# Nanobody substitutions against a Microvirga DUF2141 protein

The surface this nanobody covered on its target, a DUF2141 domain-containing protein from Microvirga, was made mostly of loops. An arginine-rich loop with a leucine in its middle faced mainly CDR2, a nearby pair of leucines offered a nonpolar patch, and the C-terminal stretch lay against CDR3 and the framework.

Target sequence: MFTVALFLYSDFGASATTLHVDAFGIQIGAGTVFAGLCVGGLDERSCQFGQTSPGRMAAIRFTFPELLPGTYAIAIFQDLNGNGRLDRTPLGLPLEPYGFSNDAGRLRRPTFAGASIQVGDQDLRIAVRLTVIPQAR

Starting nanobody: QVQLQESGGGLVQAGGSLRLSCAVSGIDSSAFVTYWYRQAPGKQRELVAIIWGDGDTDYADSAKGRFTISRDNTKNTVYLQMDNLKPEDTAVYYCNARNVDSDYWGQGTQVTVSS

Predicted starting complex, target first:
């Protein structure tokens, strides 16, 4: 099956890596938490939100298995209104609790480059803390 | 302890200019993202401008080219320069400062643009 010869002929034989993501800042019971893997951008087209949790704990662990080596970002949001999407202002800023890898968007404009993590052949663990853009009362 | 205080509002003729100030005390404004919002009577509040902790800025389409947000770190104050004002800019303007754990609001300053 997986011989030395296969290793010589297959760049697909590179190790697959698991990315572990600890999400903090969850509003307990307020809605489903979505965690997405992003490539090349942070817009909706660039991210696949394939991991979910009902949001019943203040901290949630997500796992992204079988990643090939490359540059990724993590986006997480909590869907407070139940529409399954990350609602945004006209300026493109999230209206619901959100977070990105490397704390992108906390003090600096969120960009893919700022949120990027390098996945190699070693499993990784990162933390993402959710925040909410201010709403006037 | 932490306080944001807006000033600089008032009555101005269309085409005129105003500079709003958001004086920040109790925190370093560069450690926060600062926002200007406005709310006209009977309308939802809208975001007008952002100054990020590193000094980058973003603007709503209604503000681009006319409004400039800036920060003076020596005075710990964030400004909104509003040029070529229009009657539709009439609103209460609020500043807001935010980081990971904290969300602070000013009480607002009225801007009225007469035609």
């Amino acid at each position: 099956m997986f011989t030395v010869a296969l290793f010589l002929y297959s760049d697909f034989g590179a190790s697959a890596t698991t990315l572990h993501v600890d999400a903090f800042g969850i509003q307990i019971g307020a809605g489903t938490v979505f965690a997405g893997l992003c490539v090349g951008g942070l817009d909706e087209r660039s991210c696949q939100f394939g991991q979910t949790s009902p949001g019943r704990m203040a901290a949630i662990r997500f796992t992204f298995p079988e990643l090939l080596p490359g540059t990724y970002a993590i986006a997480i949001f909590q869907d407070l209104n139940g529409n399954g999407r990350l609602d945004r202002t006209p300026l493109g800023l999230p209206l619901e609790p959100y977070g990105f890898s490397n704390d992108a968007g906390r003090l600096r404009r969120p960009t893919f480059a700022g949120a990027s993590i390098q996945v190699g052949d070693q499993d990784l663990r990162i933390a993402v803390r959710l925040t909410v853009i201010p709403q006037a009362r | 302890q932490v306080q944001l205080q807006e000033s600089g509002g008032g009555l101005v003729q269309a085409g005129g200019s105003l500079r709003l100030s958001c004086a920040v005390s109790g925190i370093d404004s560069s450690a926060f993202v600062t926002y200007w919002y406005r709310q006209a009577p009977g309308k939802q509040r809208e975001l007008v401008a952002i100054i990020w902790g590193d000094g980058d800025t973003d603007y709503a389409d209604s503000a681009k080219g006319r409004f400039t947000i800036s920060r003076d770190n020596t005075k710990n104050t964030v400004y909104l320069q509003m040029d070529n004002l229009k009657p539709e800019d009439t609103a209460v303007y609020y500043c807001n400062a935010r980081n990971v754990d904290s969300d602070y609001w000013g009480q607002g300053t009225q801007v009225t643009v007469s035609s």

All structures and binding outcomes here were computed, not measured. Numbering is sequential along each chain and follows no antibody scheme. Every substitution was in the nanobody, and each mutant was compared with its parent, the best design up to that point.

## 1. Thr57Ser + Arg98Asn

Thr57 in CDR2 hydrogen-bonded through its backbone to target Arg109. Arg98 in CDR3 hydrogen-bonded to target Thr131 and the Val132 backbone, and lay along Val132, Ile133 and Pro134. The mutant ranked worse, and no reliable pose emerged. Asparagine was probably too short to cover that stretch, though the two substitutions were not tested separately.

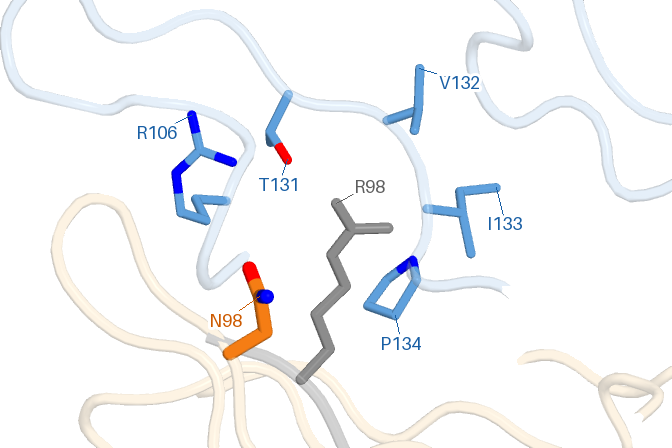
Arg98Asn near target Arg106 and Thr131 to Pro134, with the old side chain gray, the new one orange and target residues blue. Only one of the repeated predictions is pictured each time, with dashes for its possible hydrogen bonds; the description keeps to bonds found in a majority of the models.

## 2. Phe32Leu + Asp58Val + Tyr59Phe

Phe32 in CDR1 and Tyr59 in CDR2 only grazed target Leu107 and Leu91, respectively, while Asp58 formed a salt bridge with target Arg109. Computed binding went down, and the complex could not be modelled with confidence. Removing the charge pair was a plausible cost in this parent, but either aromatic substitution could have contributed.

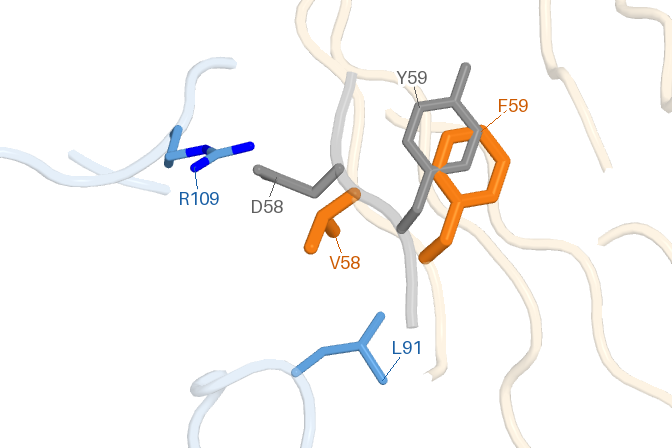
Asp58Val and Tyr59Phe with target Leu91 and Arg109.

## 3. Val33Arg + Asp54Ser + Arg98Val

Val33 in CDR1 rested against target Leu107, Asp54 in CDR2 paired with target Arg108, and Arg98 held the target's C-terminal stretch. The combination was predicted to destabilize the complex. Its geometry was uncertain, but adding a positive charge and removing a negative one beside an arginine-rich loop may have hurt, as may shortening residue 98.

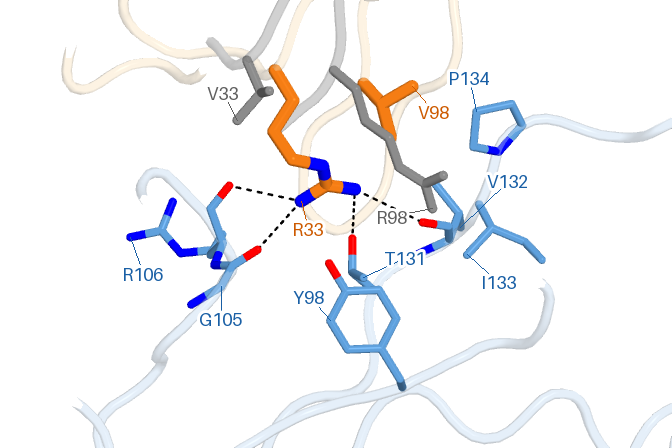
Arg98Val and Val33Arg with target Tyr98, Gly105, Arg106 and Thr131 to Pro134.

## 4. Asp58Leu

The salt bridge from Asp58 to target Arg109 lay close to target Leu91. With leucine in place of the aspartate, predicted affinity decreased. No dependable pose was found, which suggested that, in the starting arrangement, extra nonpolar surface did not make up for the charge pair.

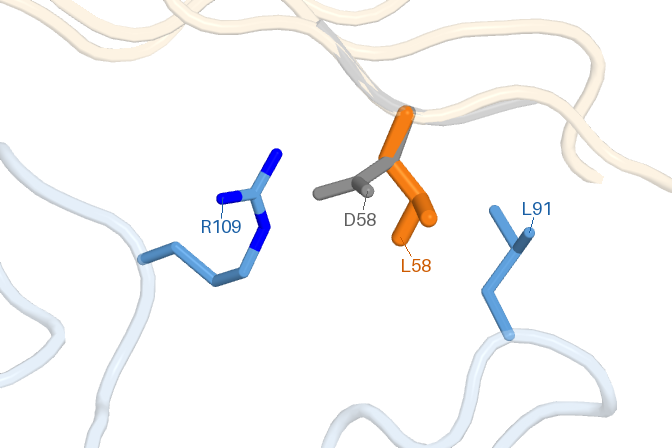
Asp58Leu laid onto the parent's pose, beside target Leu91 and Arg109.

## 5. Asp54Ser + Asp56Glu

Both CDR2 aspartates lay against target arginines and formed salt bridges with them, Asp54 with Arg108 and Asp56 with Arg109. The pair of substitutions was computed to be unfavorable, leaving the new contacts unresolved. Serine removed a charge, while glutamate kept one but extended it by a methylene, and either could have spoiled the fit.

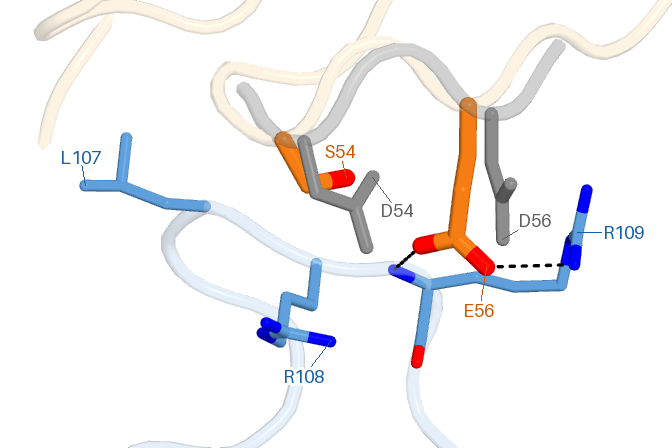
Asp54Ser and Asp56Glu with target Leu107, Arg108 and Arg109.

## 6. Asp58Ile

Here the acidic partner of target Arg109 became a beta-branched, nonpolar residue. This mutant ranked worse than the parent and could not be placed reliably on the target. As with leucine, the likely explanation was that the starting pose depended on the salt bridge.

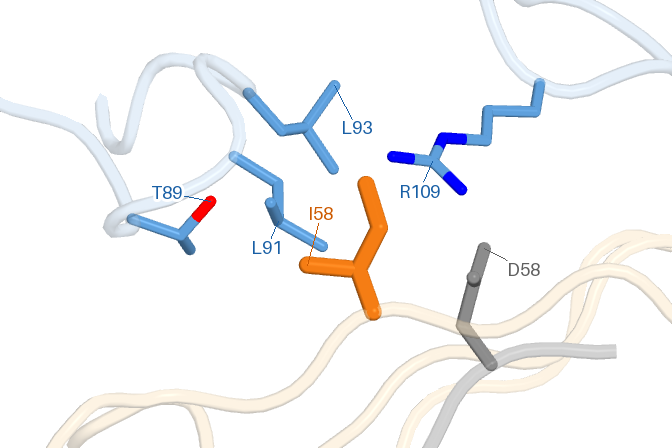
Asp58Ile with target Thr89, Leu91, Leu93 and Arg109.

## 7. Val33Leu + Asp58Ile

Val33 touched target Leu107, and Asp58 paired with target Arg109. Computed binding fell, with no trustworthy structure to inspect. Since Asp58Ile had already been unfavorable alone, the larger side chain at 33 evidently failed to rescue it, but its own effect remained unknown.

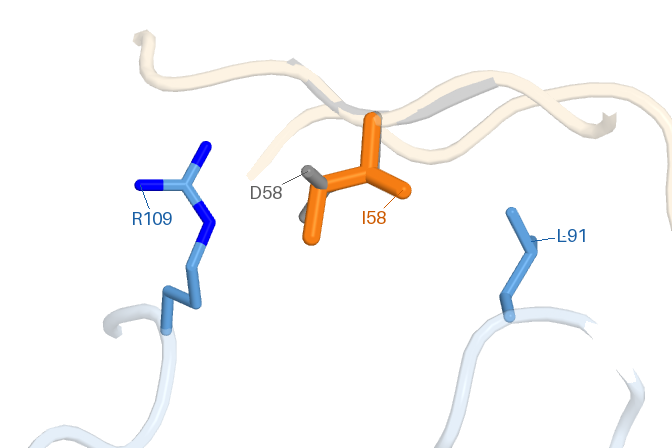
Asp58Ile superimposed on the parent's pose, with target Leu91 and Arg109.

## 8. Trp52Tyr + Arg98Phe

Trp52 in CDR2 nestled among target Leu93, Gly105, Arg108, Arg109 and Pro110, while Arg98 ran along target Thr131 to Pro134. Predicted affinity decreased, and the starting design remained the parent. The mutant's pose was uncertain. Tyrosine offers less surface than tryptophan, and a phenylalanine side chain cannot make arginine's hydrogen bonds, so both were plausible causes.

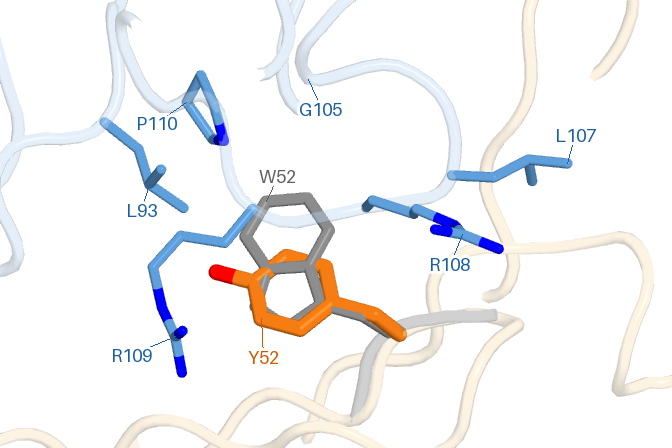
Trp52Tyr laid onto the parent's pose, among target Leu93, Gly105 and Leu107 to Pro110.

## 9. Gly53Ala

Gly53 in CDR2 made a backbone-to-backbone hydrogen bond with target Leu107. Alanine was predicted to stabilize the complex, and this mutant became the parent. The hydrogen bond survived, and the new methyl group lay against Leu107. The gain probably came from that added nonpolar contact, perhaps helped by a less flexible backbone.

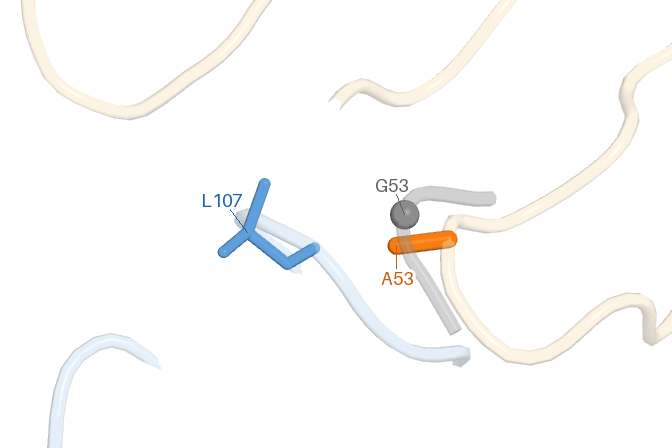
Gly53Ala beside target Leu107.

## 10. Asp54Ile

In the new parent, Asp54 leaned on target Arg108, though without a modelled salt bridge. The isoleucine mutant ranked far worse and gave no credible pose. Aspartate may still have offered favorable charge near the arginines, or a bulky, branched residue may have suited the CDR2 turn poorly.

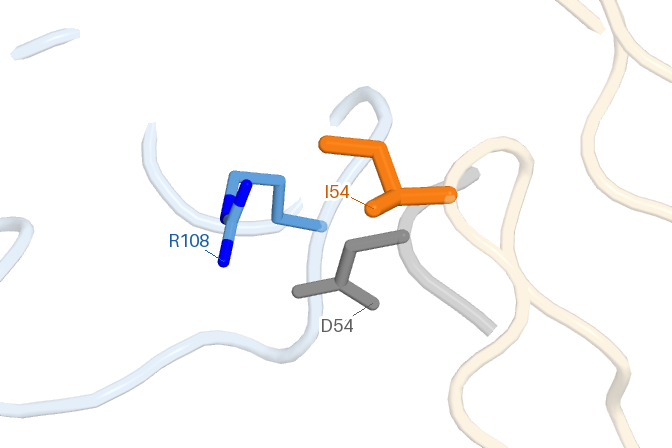
Asp54Ile beside target Arg108.

## 11. Val33Ser + Asp58Leu

Val33 still sat against target Leu107, and Asp58 still bridged to target Arg109. Computed binding went up, and both substitutions were carried forward.

The nanobody shifted on the target. Ser33 hydrogen-bonded to the backbone of target Arg106 and Leu107, whereas Leu58 only brushed target Leu91, Leu93 and Arg109. The binder's Tyr35 and Trp52 gained hydrogen bonds to the target backbone at Gly105, and Trp52 also at Arg108. In exchange, binder Leu47 and Ile50 left target Leu91, and binder Asp56 lost its packing against target Arg109.

Asp58Leu had been unfavorable in the starting design, so context mattered. A small hydroxyl at 33 may have allowed a pose in which bonds to the target backbone made the salt bridge dispensable. However, Val33Ser was never tested alone, and Ala53 was now present too.

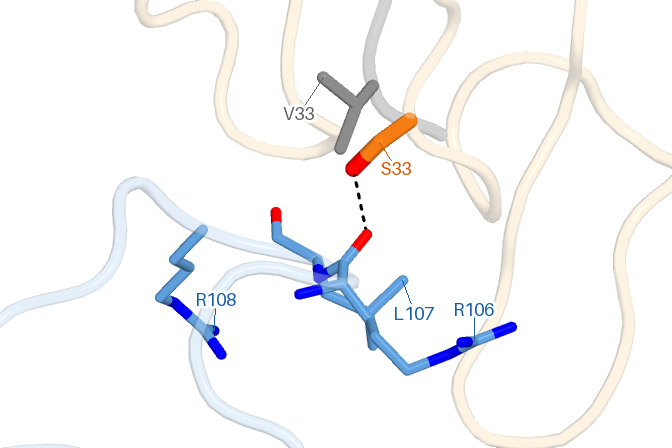
Val33Ser with target Arg106, Leu107 and Arg108.

## 12. Asn99Asp

Asn99 in CDR3 used its backbone to hydrogen-bond to target Arg106. Predicted affinity was essentially unchanged, so the parent was kept. Aspartate preserved that bond, and the backbones of binder Val100 and Asp101 gained bonds to target Arg129. Meanwhile, Ser33 lost its bond to target Leu107, Val100 its packing there, and binder Asp103 its packing against target Thr131. The gains and losses may have cancelled.

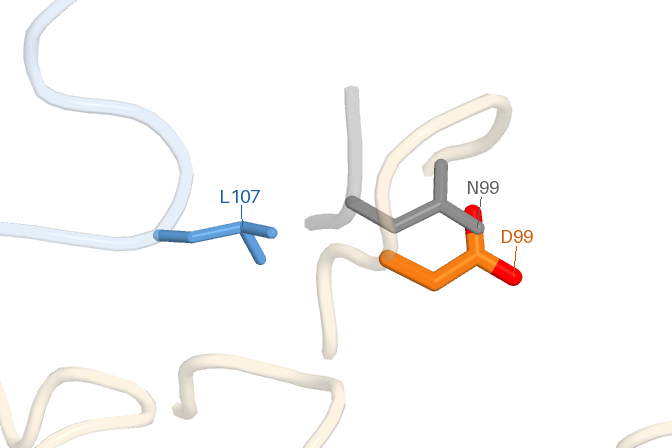
Asn99Asp with target Leu107.

## 13. Thr57Tyr

Thr57 reached target Arg109 through a backbone hydrogen bond. The tyrosine mutant ranked about level with the parent and was not adopted. Tyr57 made the same bond and added no contact, presumably because its side chain pointed away from the target.

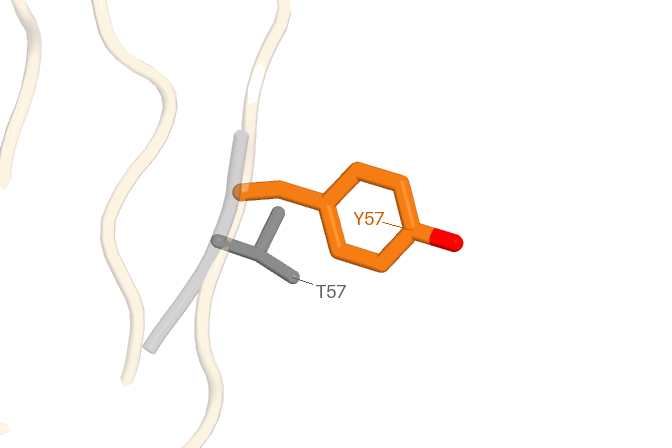
Thr57Tyr, with no target residue near enough to be drawn.

## 14. Val100Arg + Asp103Leu

In CDR3, Val100 touched target Leu107 and bonded through its backbone to target Arg106. The binder's Asp103 formed a salt bridge with that arginine, lay against target Thr131 and Val132, and hydrogen-bonded to the Val132 backbone. The mutant was computed to be strongly unfavorable, and no pose could be trusted. Removing Arg106's acidic partner while placing another arginine nearby probably upset the charge balance, although the blame could not be divided.

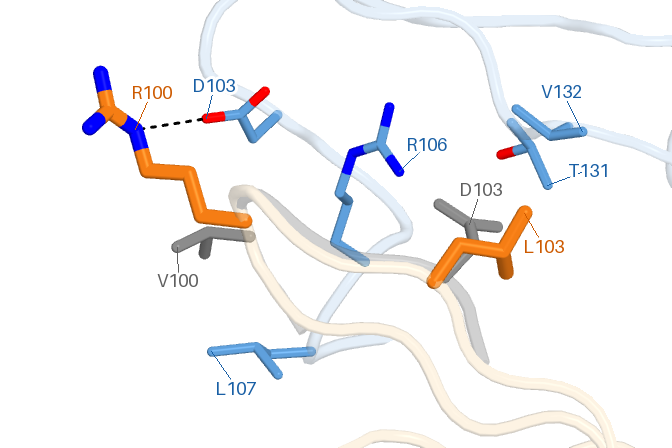
Val100Arg and Asp103Leu with the target's own Asp103, Arg106, Leu107, Thr131 and Val132.

## 15. Tyr35Asn + Ala53Val + Val100Leu

Tyr35 in CDR1 hydrogen-bonded to target Tyr98 and the Gly105 backbone. Ala53 and Val100 both touched target Leu107, with backbone hydrogen bonds to Leu107 and Arg106, respectively. Predicted affinity increased, making this mutant the parent.

Val53 and Leu100 kept those contacts, and Val53 also reached target Arg108. Asn35 had no consistent partner, and Ser33 lost its bond to target Leu107. In the framework, Tyr37 gained a hydrogen bond and packing with target Glu96, and Arg45 settled against target Ile133. Fuller packing around Leu107 may have helped, as may the room freed at 35, but no substitution could be credited individually.

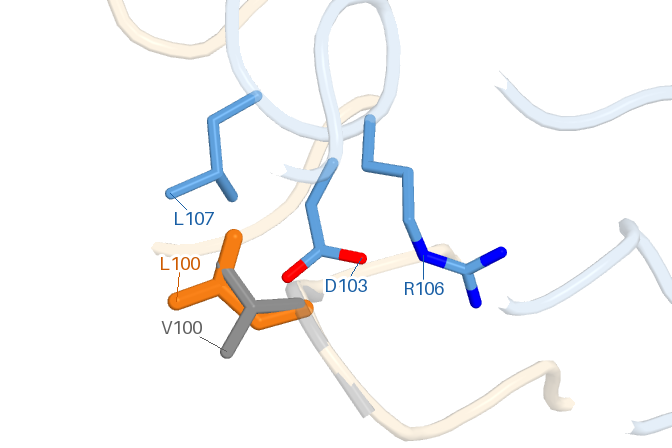
Val100Leu with target Asp103, Arg106 and Leu107.

## 16. Asp56Gln + Thr57Asp + Ser102Asn

Asp56 and Thr57 held target Arg109 by a salt bridge and a backbone hydrogen bond, respectively, while the Ser102 backbone in CDR3 bonded to target Arg106. Together the substitutions were predicted to destabilize the complex. Asn102 kept its bond, but Gln56 merely rested on Arg109, Asp57 made no lasting contact, and binder Tyr37 let go of target Glu96. Moving the negative charge one residue along apparently did not replace the salt bridge.

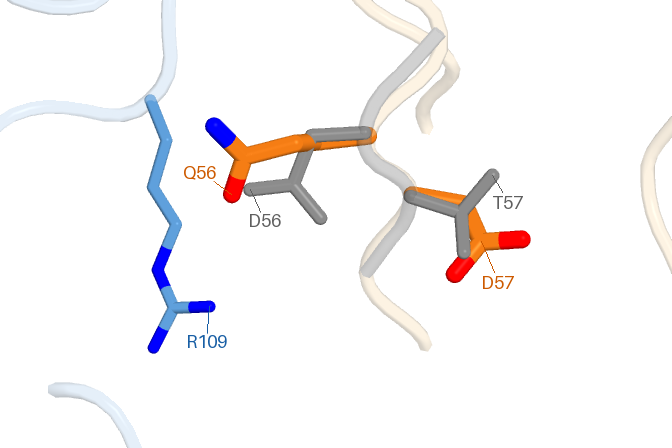
Asp56Gln and Thr57Asp with target Arg109.

## 17. Ser33Gly

Ser33 hydrogen-bonded to the backbone of target Arg106. With glycine there, computed binding went down. Gly33 only skimmed target Arg106 and Leu107, and binder Tyr37 lost its contacts with target Glu96, although binder Trp52 and Leu58 gained packing against target Leu93. The missing hydroxyl was the simplest explanation, with added flexibility another possibility.

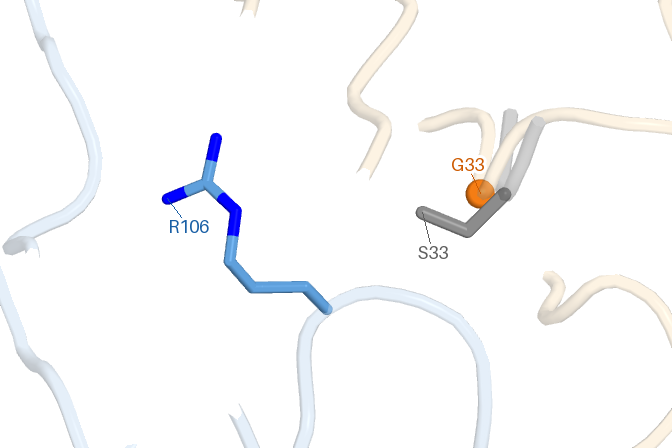
Ser33Gly beside target Arg106.

## The final design and what this target wants

The best design was mutant 15, which ranked far better than the start. It carried Val33Ser + Tyr35Asn + Gly53Val + Asp58Leu + Val100Leu, and its interface was predicted with confidence.

Final nanobody: QVQLQESGGGLVQAGGSLRLSCAVSGIDSSAFSTNWYRQAPGKQRELVAIIWVDGDTLYADSAKGRFTISRDNTKNTVYLQMDNLKPEDTAVYYCNARNLDSDYWGQGTQVTVSS

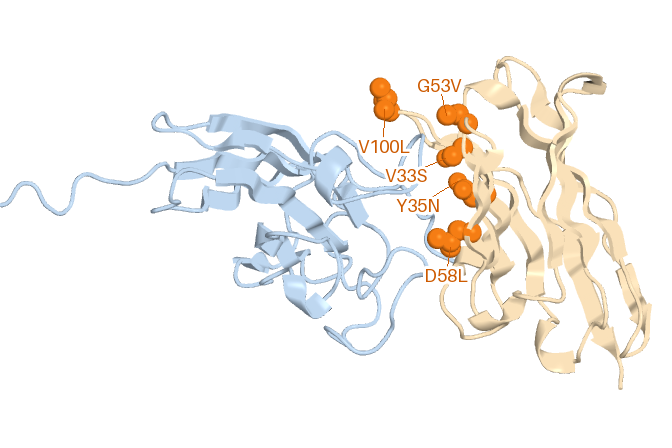
The final complex, with the target pale blue, the binder pale orange and side chains that differ from the start as orange spheres.

The predictions favored a binder that gripped both the backbone and the side chains of the target's Gly105 to Pro110 loop. That meant a small hydrogen-bonding residue at binder position 33, a broad tryptophan ring at 52, and aliphatic residues at 53 and 100 against target Leu107. Acidic residues suited positions 56 and 103, opposite target Arg109 and Arg106. Positions 57, 99 and 102 contributed through their backbones, and the single substitutions at 57 and 99 were neutral.

The framework extended the modelled interface, with Tyr37 on target Glu96, Gln44 on target Asn81, Leu47 on target Pro90, and Arg45 and Trp105 along the target's C-terminal stretch. None of these was varied.

The predictions argued against isoleucine at 54 and glycine at 33. Mutants that added arginine at 33 or 100, removed the acid at 56 or 103, or replaced Trp52 or Arg98 also ranked worse, though always with other substitutions present. Arg98 ended up close to the like charge of target Arg106, so its value in the final pose was uncertain. Leucine at 58, which finished against target Pro90, was favored only in designs with the shifted pose, so a salt bridge to this arginine-rich loop looked worth keeping unless other contacts took its place.